# Substitutions in a nanobody directed at a rhodanese-related sulfurtransferase

The target is a rhodanese-related sulfurtransferase from Actinomycetes.

Target sequence: MTARIGRDELKAAIDAGTVTVVDALGGEYYAKQHLPGAVPLVAADVDAQAPALLPDRGAAIVTYCSNPACPNSGQVADRLTALGYTHVRKYREGIEDWVSAGLPTESA

Starting nanobody, numbered sequentially along the chain: QVQLQESGGGLVQPGGSLRLSCAASGFTVYDHWMSWVRQAPGEGREWVSVIMPKTNIKYYVDSVKGRFTIARDNVKNTLYLLMDSLKSDDTAVYYCAKFGIGEDYKVEFYWGQGTQVTVSS

Folding the sequences together gives this model.
Amino acid sequence: MTARIGRDELKAAIDAGTVTVVDALGGEYYAKQHLPGAVPLVAADVDAQAPALLPDRGAAIVTYCSNPACPNSGQVADRLTALGYTHVRKYREGIEDWVSAGLPTESA
Amino acid sequence: QVQLQESGGGLVQPGGSLRLSCAASGFTVYDHWMSWVRQAPGEGREWVSVIMPKTNIKYYVDSVKGRFTIARDNVKNTLYLLMDSLKSDDTAVYYCAKFGIGEDYKVEFYWGQGTQVTVSS
């Protein structure tokens, strides 16, 4: 079971520069709207792209996708853990929660 | 057109220092994920460091932590790799790489031609 992180803790960590945020939606969704500083990494691409995007296996990583019903963030977190990433957490409520709280987002 | 040109490589003794530069055009370094990658003779590519867009968040592969620093100069639109305490194992061609999203929304990497770093004992 992947550990979870709540919205307020995640915002604090992003502001402090202490986490890497992974957008598990990727593609057009990521291009149009993502959390500040997020890297796009979908489950199908983790094995090929994680070394490039996440070279530090000990880094604090938080995955997210749309909402609690979205499986993508957990799938990415599980794949990263299998590759030896040791500090992976999931922001379960996802970008819908972030946006509903009025927090800033970025686009590509 | 996206273009990346690395410079600053050379021959140094173990324990020495170098600063690599990557002059970028066709995009703004500050707005993009930028990476340094190295390839030693007869080996695959090793992703050395990344700097996140629009922040000062940086990551390094374990073998260079505490010795290398990735940085950017937004006025010159240039990415740097400051290398200290160099070891023979650091000998490689060093490439600057830009992360991007292609027309099909897939991840793409754009590469420079590389600059040779040789650490000779």

All structures and binding effects described here are computed predictions, not measurements.

## W to P at position 33

In the starting binder, which is the first template, W33 of CDR1 rests against target V39 and L53. Replacing it with proline is expected to raise affinity. P33 keeps only the L53 contact, while binder Y59 gains contact with target P55 and loses a hydrogen bond to the target T20 backbone. Removing the bulky indole may let the binder settle differently. This mutant becomes the template.

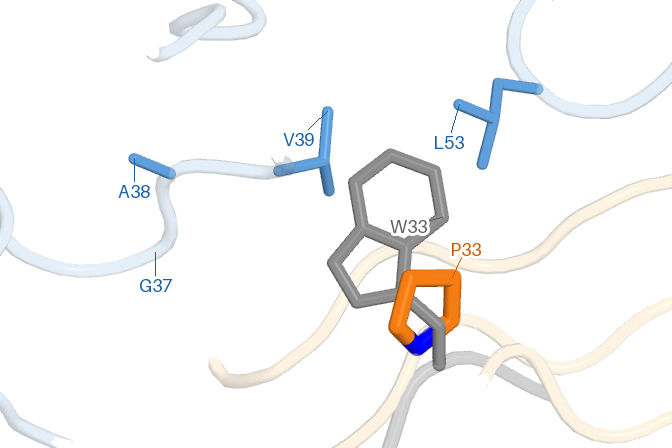
W to P at position 33, with the old side chain in gray, the new one in orange and target G37, A38, V39 and L53 in blue. The close-ups each come from a single predicted structure, whose polar contacts are dashed; the text follows the consensus of the predictions, so the two can differ.

## M to Y at position 52, I to L at 101 and V to A at 107

Binder M52 in CDR2 touches target T20, while I101 and V107 in CDR3 touch target Y30 and Q49, respectively. Together, the substitutions are predicted to render the binder far more potent at binding.

Y52 keeps target T20, adds V39 and hydrogen-bonds to the L53 backbone. L101 reaches target A31 and P40 as well as Y30. A107 meets target P40 and makes a backbone hydrogen bond to Q49. Binder P33 and F99 also gain target V39 and Q49, respectively. Broader packing and new hydrogen bonds plausibly explain the gain, although no substitution can be credited alone. All three are carried forward.

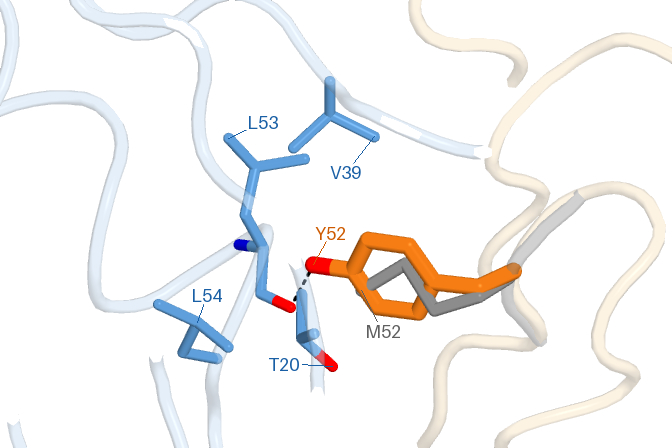
M to Y at position 52, with target T20, V39, L53 and L54.

## F to M at position 99

F99 in CDR3 lies against target P40, Q49 and L53. When methionine is compared with the template, predicted binding favors the template by a wide margin. M99 loses Q49, and binder P33, L101 and A107 also give up contacts. A rigid, flat ring may support the surrounding interface in a way that a flexible chain cannot. F99 is retained.

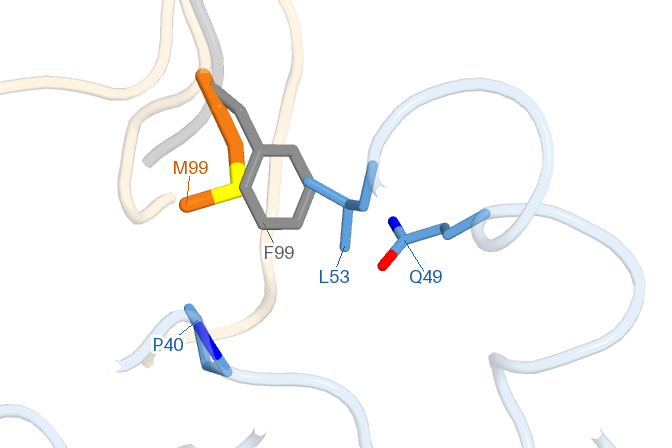
F to M at position 99, with target P40, Q49 and L53.

## Y to T at position 52

Binder Y52 contacts target T20 and V39 and hydrogen-bonds to the L53 backbone. With threonine here, the binder's modelled hold on the target loosens. T52 only grazes T20, and binder A107 loses target P40. Threonine is probably too short to fill the space, so Y52 stays.

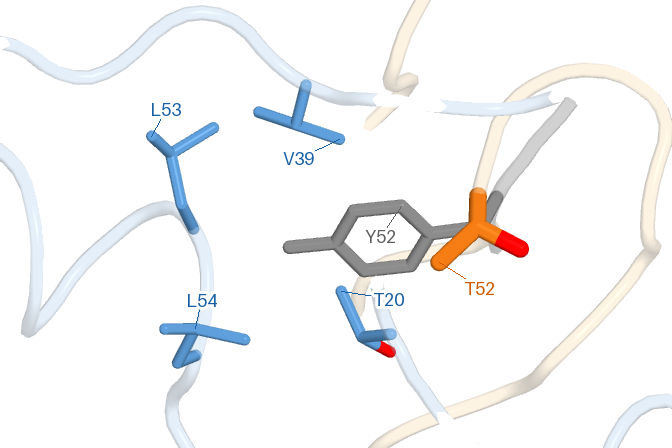
Y to T at position 52, with target T20, V39, L53 and L54.

## F to L at position 99 and Y to G at 105

In CDR3, F99 touches target P40, Q49 and L53, and Y105 covers target G27, E28 and A31. When both substitutions enter the template, predicted binding is greatly weakened. The mutant cannot be placed reliably on the target, so its contacts are unknown. Losing two aromatic rings likely removes substantial packing, but their shares cannot be separated. Neither substitution is kept.

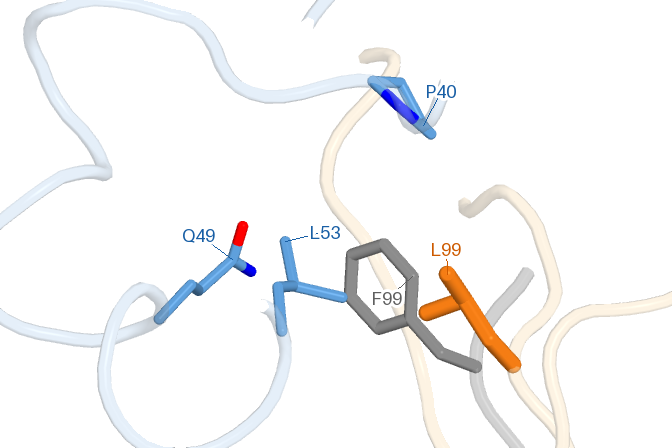
F to L at position 99, with target P40, Q49 and L53.

## F to N at position 99

This mutant puts a small amide in place of the binder ring that touches target P40, Q49 and L53. According to the model, it probably lowers affinity sharply. N99 retains only L53, and binder A107 loses target P40, although binder F109 picks up Q49. As with methionine, the result suggests that the site needs a broad nonpolar face. The template is unchanged.

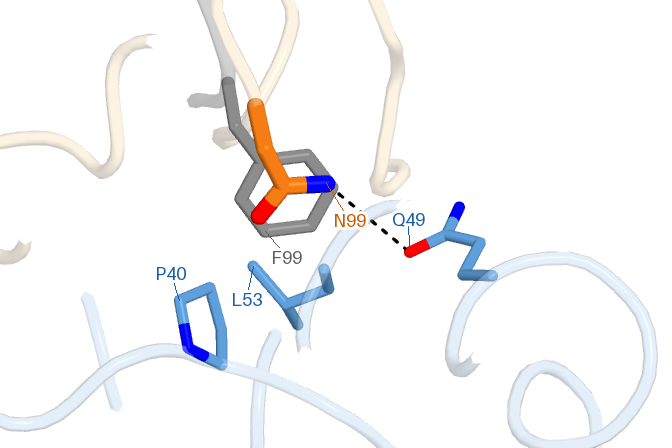
F to N at position 99, with target P40, Q49 and L53.

## F to R at position 109

F109 in CDR3 sits on the helical target residues A52 and L53. Arginine here is expected to lower affinity greatly. No dependable bound arrangement emerges, leaving no contacts to interpret. A charge set against two nonpolar side chains would plausibly shed water without finding a partner. The substitution is discarded.

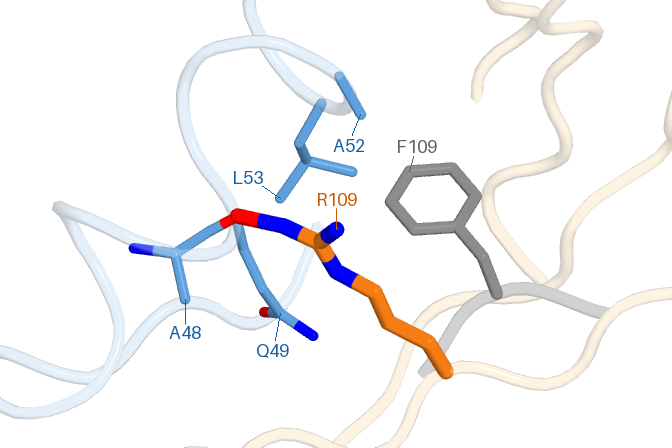
F to R at position 109, with target A48, Q49, A52 and L53.

## L to I at position 101 and Y to S at 105

Binder L101 touches target Y30, A31 and P40, and binder Y105 touches target G27, E28 and A31. The pair of substitutions is predicted to render the binder less potent. I101 loses A31, while S105 contacts only E28, to which it forms a hydrogen bond. That bond apparently does not repay the packing lost across the two positions. L101 and Y105 remain.

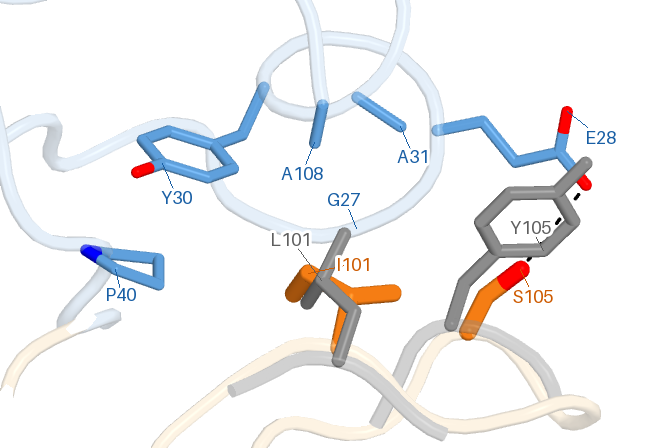
L to I at position 101 and Y to S at 105, with target G27, E28, Y30, A31 and P40.

## K to N at position 54

K54 in CDR2 lies against target E106 and forms a salt bridge with it. In predicted binding, the asparagine mutant has the advantage over the template. N54 trades the salt bridge for a hydrogen bond to the target I14 backbone. Surface salt bridges often contribute little, and a shorter, neutral side chain may be cheaper to immobilize and desolvate. This mutant becomes the template.

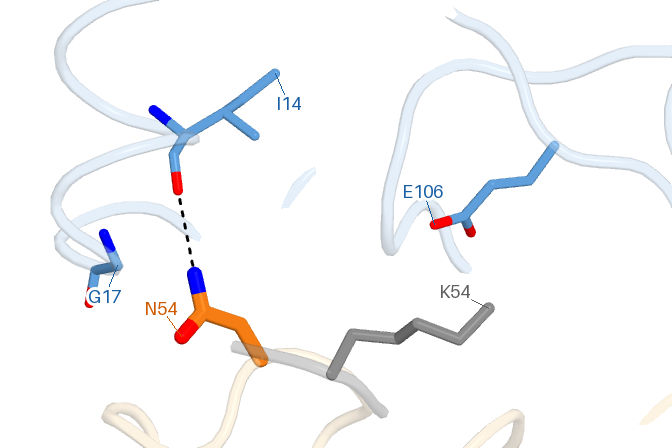
K to N at position 54, with target I14, G17 and E106.

## Y to F at position 52 and Y to H at 59

In the current template, binder Y52 touches target T20 and L54 and hydrogen-bonds to the L53 backbone. Y59, also in CDR2, rests on target P55 and D56. With both substitutions, the computed hold on the target is about the same.

F52 loses the hydrogen bond but adds target V39. H59 contacts a wider patch and hydrogen-bonds to target T20 and the D56 backbone. Among other shifts, binder L101 and A107 lose target P40, and binder D62 approaches the like-charged target D56. Gains and losses may cancel, so the tie does not show that either substitution is neutral alone. Neither is adopted.

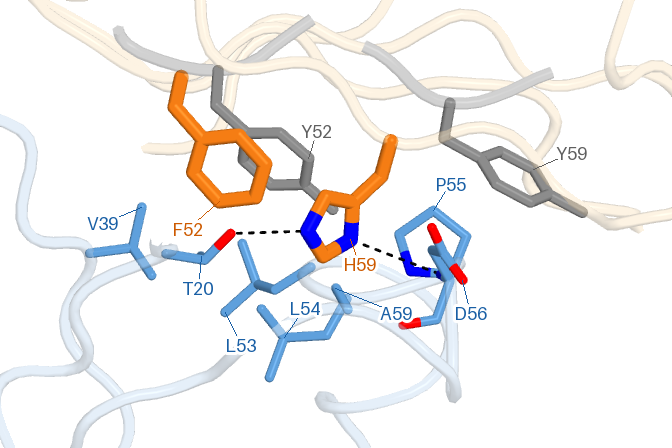
Y to F at position 52 and Y to H at 59, with target T20, V39, L53, L54, P55, D56 and A59.

## P to S at position 53

Binder P53 in CDR2 sits against target G37. When serine is introduced, modelled binding is much weaker. S53 only brushes target G37 and A38, and neighboring binder Y52 loses target L54. Proline probably supplies both a compact packing surface and a constraint on the shape of CDR2. It stays in the template.

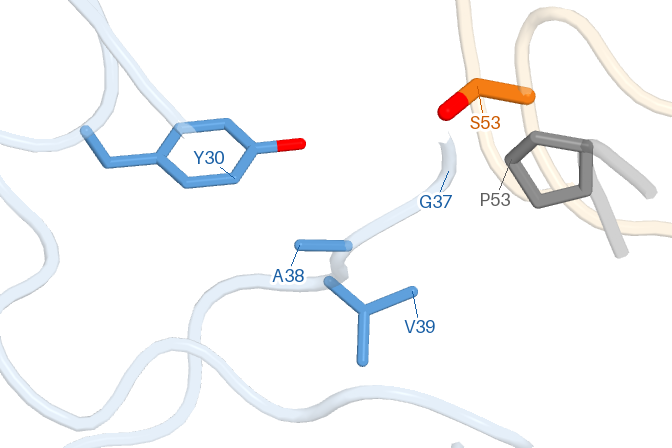
P to S at position 53, with target Y30, G37, A38 and V39.

## A to P at position 107

Binder A107 touches target P40 and makes a backbone hydrogen bond to Q49. The model indicates that proline probably reduces affinity by a large amount. P107 touches Q49 but loses both the bond and P40. Proline has no backbone NH to donate and restricts the loop's geometry, either of which could account for the loss. A107 is retained.

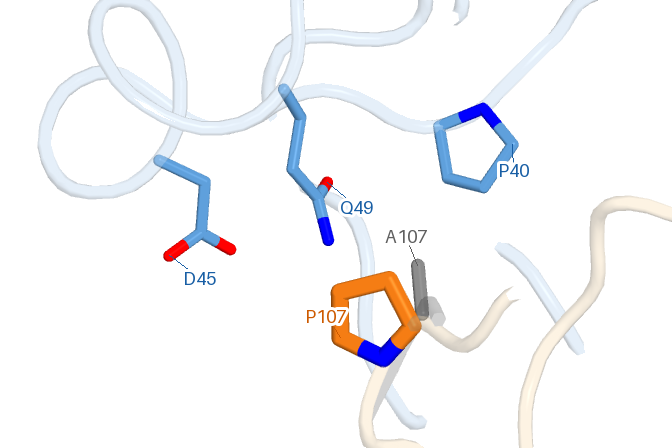
A to P at position 107, with target P40, D45 and Q49.

## N to G at position 54 and T to A at 55

Binder N54 hydrogen-bonds to the target I14 backbone, while its neighbor T55 has no consistent partner on the target. The two substitutions are expected to leave affinity essentially intact. G54 makes no lasting contact, and A55 lightly meets target I14 and G17. The asparagine's bond thus seems dispensable in this setting, hinting that the earlier gain owed something to removing lysine. The template is kept.

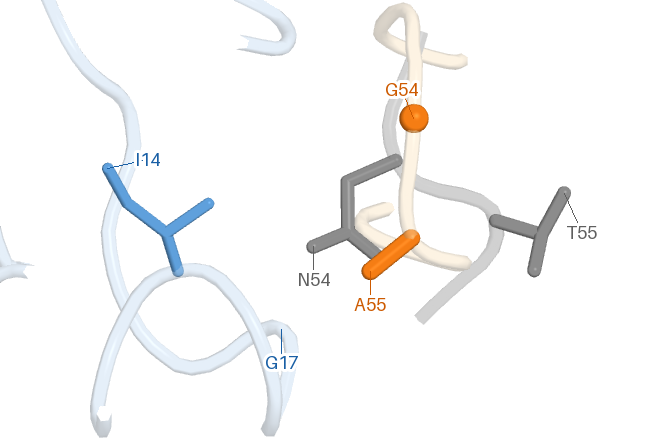
N to G at position 54 and T to A at 55, with target I14 and G17.

## E to R at position 108 and F to Y at 109

In CDR3, E108 makes marginal contact with target Q49, and F109 lies on target A52 and L53. These substitutions are predicted to make the binder more potent. R108 still only skims Q49. Y109 keeps A52 and exchanges packing against L53 for a hydrogen bond to its backbone, while binder A107 loses target P40. The new bond is a plausible cause, but the charge reversal at 108 may also contribute. Both substitutions are carried forward.

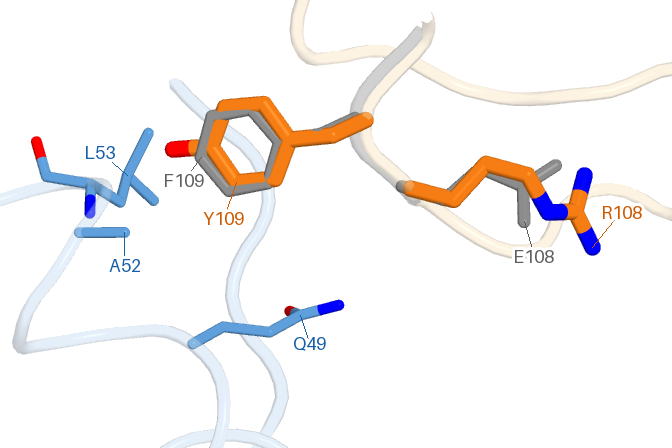
E to R at position 108 and F to Y at 109, with target Q49, A52 and L53.

## Y to I at position 59

Binder Y59 rests on the target loop residues P55 and D56. Against the isoleucine mutant, the template has a large advantage in predicted binding. I59 touches the same residues, so the contacts do not explain the difference. Y59 stays.

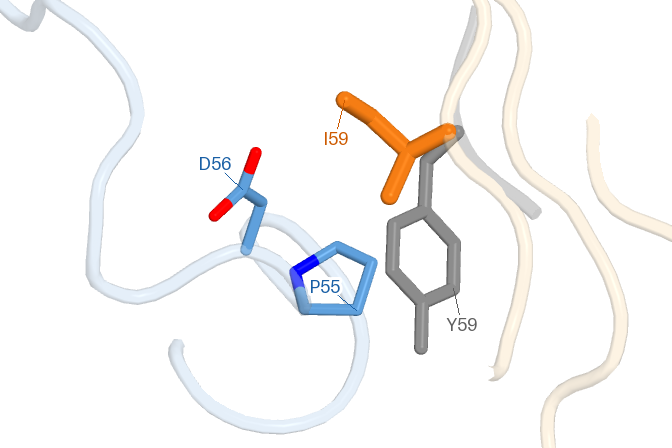
Y to I at position 59, with target P55 and D56.

## N to H at position 54, F to H at 99 and R to N at 108

In this template, binder N54 hydrogen-bonds to target E106, F99 contacts target P40, Q49 and L53, and R108 just reaches Q49. With all three substitutions, the predicted hold loosens greatly. The modelled complex is too uncertain to assign contacts. A smaller, more polar ring at 99 is a reasonable suspect given the other mutants there, but its effect is not isolated. None is kept.

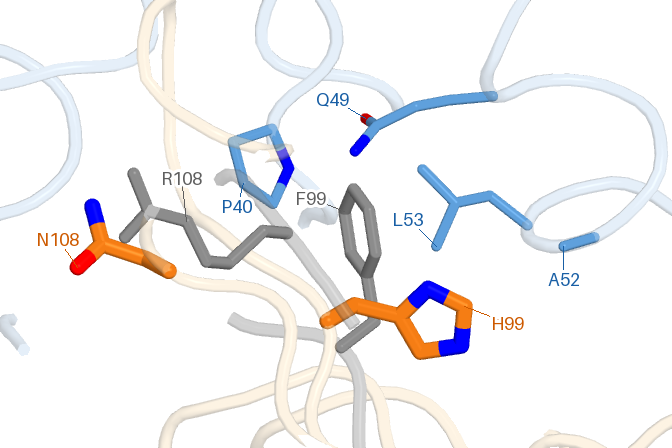
F to H at position 99 and R to N at 108, with target P40, Q49, A52 and L53.

## The final design

The best design overall carries W to P at position 33, M to Y at 52, K to N at 54, I to L at 101, V to A at 107, E to R at 108 and F to Y at 109. It is predicted to bind far better than the starting nanobody, and its interface is modelled with confidence.

Final sequence: QVQLQESGGGLVQPGGSLRLSCAASGFTVYDHPMSWVRQAPGEGREWVSVIYPNTNIKYYVDSVKGRFTIARDNVKNTLYLLMDSLKSDDTAVYYCAKFGLGEDYKARYYWGQGTQVTVSS

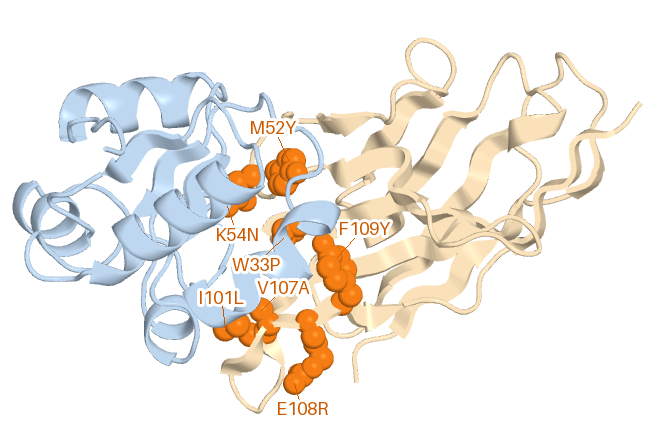
The final complex, with the target in pale blue, the binder in pale orange and side chains that differ from the start as orange spheres.

## What the predictions favor

The predictions favor a binder that surrounds target L53 and nearby V39 and P40 with nonpolar surface while offering hydrogen bonds to the L53 backbone. Binder F99 is the clearest anchor, and the tyrosines at 52 and 109 combine ring packing with those bonds. Binder L101 and Y105 cover the target patch from G27 to A31, and Y59 covers target P55 and D56. Compact residues suit other binder sites: proline at 33 and 53, alanine with its free backbone NH at 107, and a small neutral residue at 54.

The predictions disfavor flexible or polar replacements for binder F99, threonine at 52, serine at 53, isoleucine at 59, proline at 107 and arginine at 109. Shrinking Y105 also appears unfavorable, although it occurs only alongside other substitutions.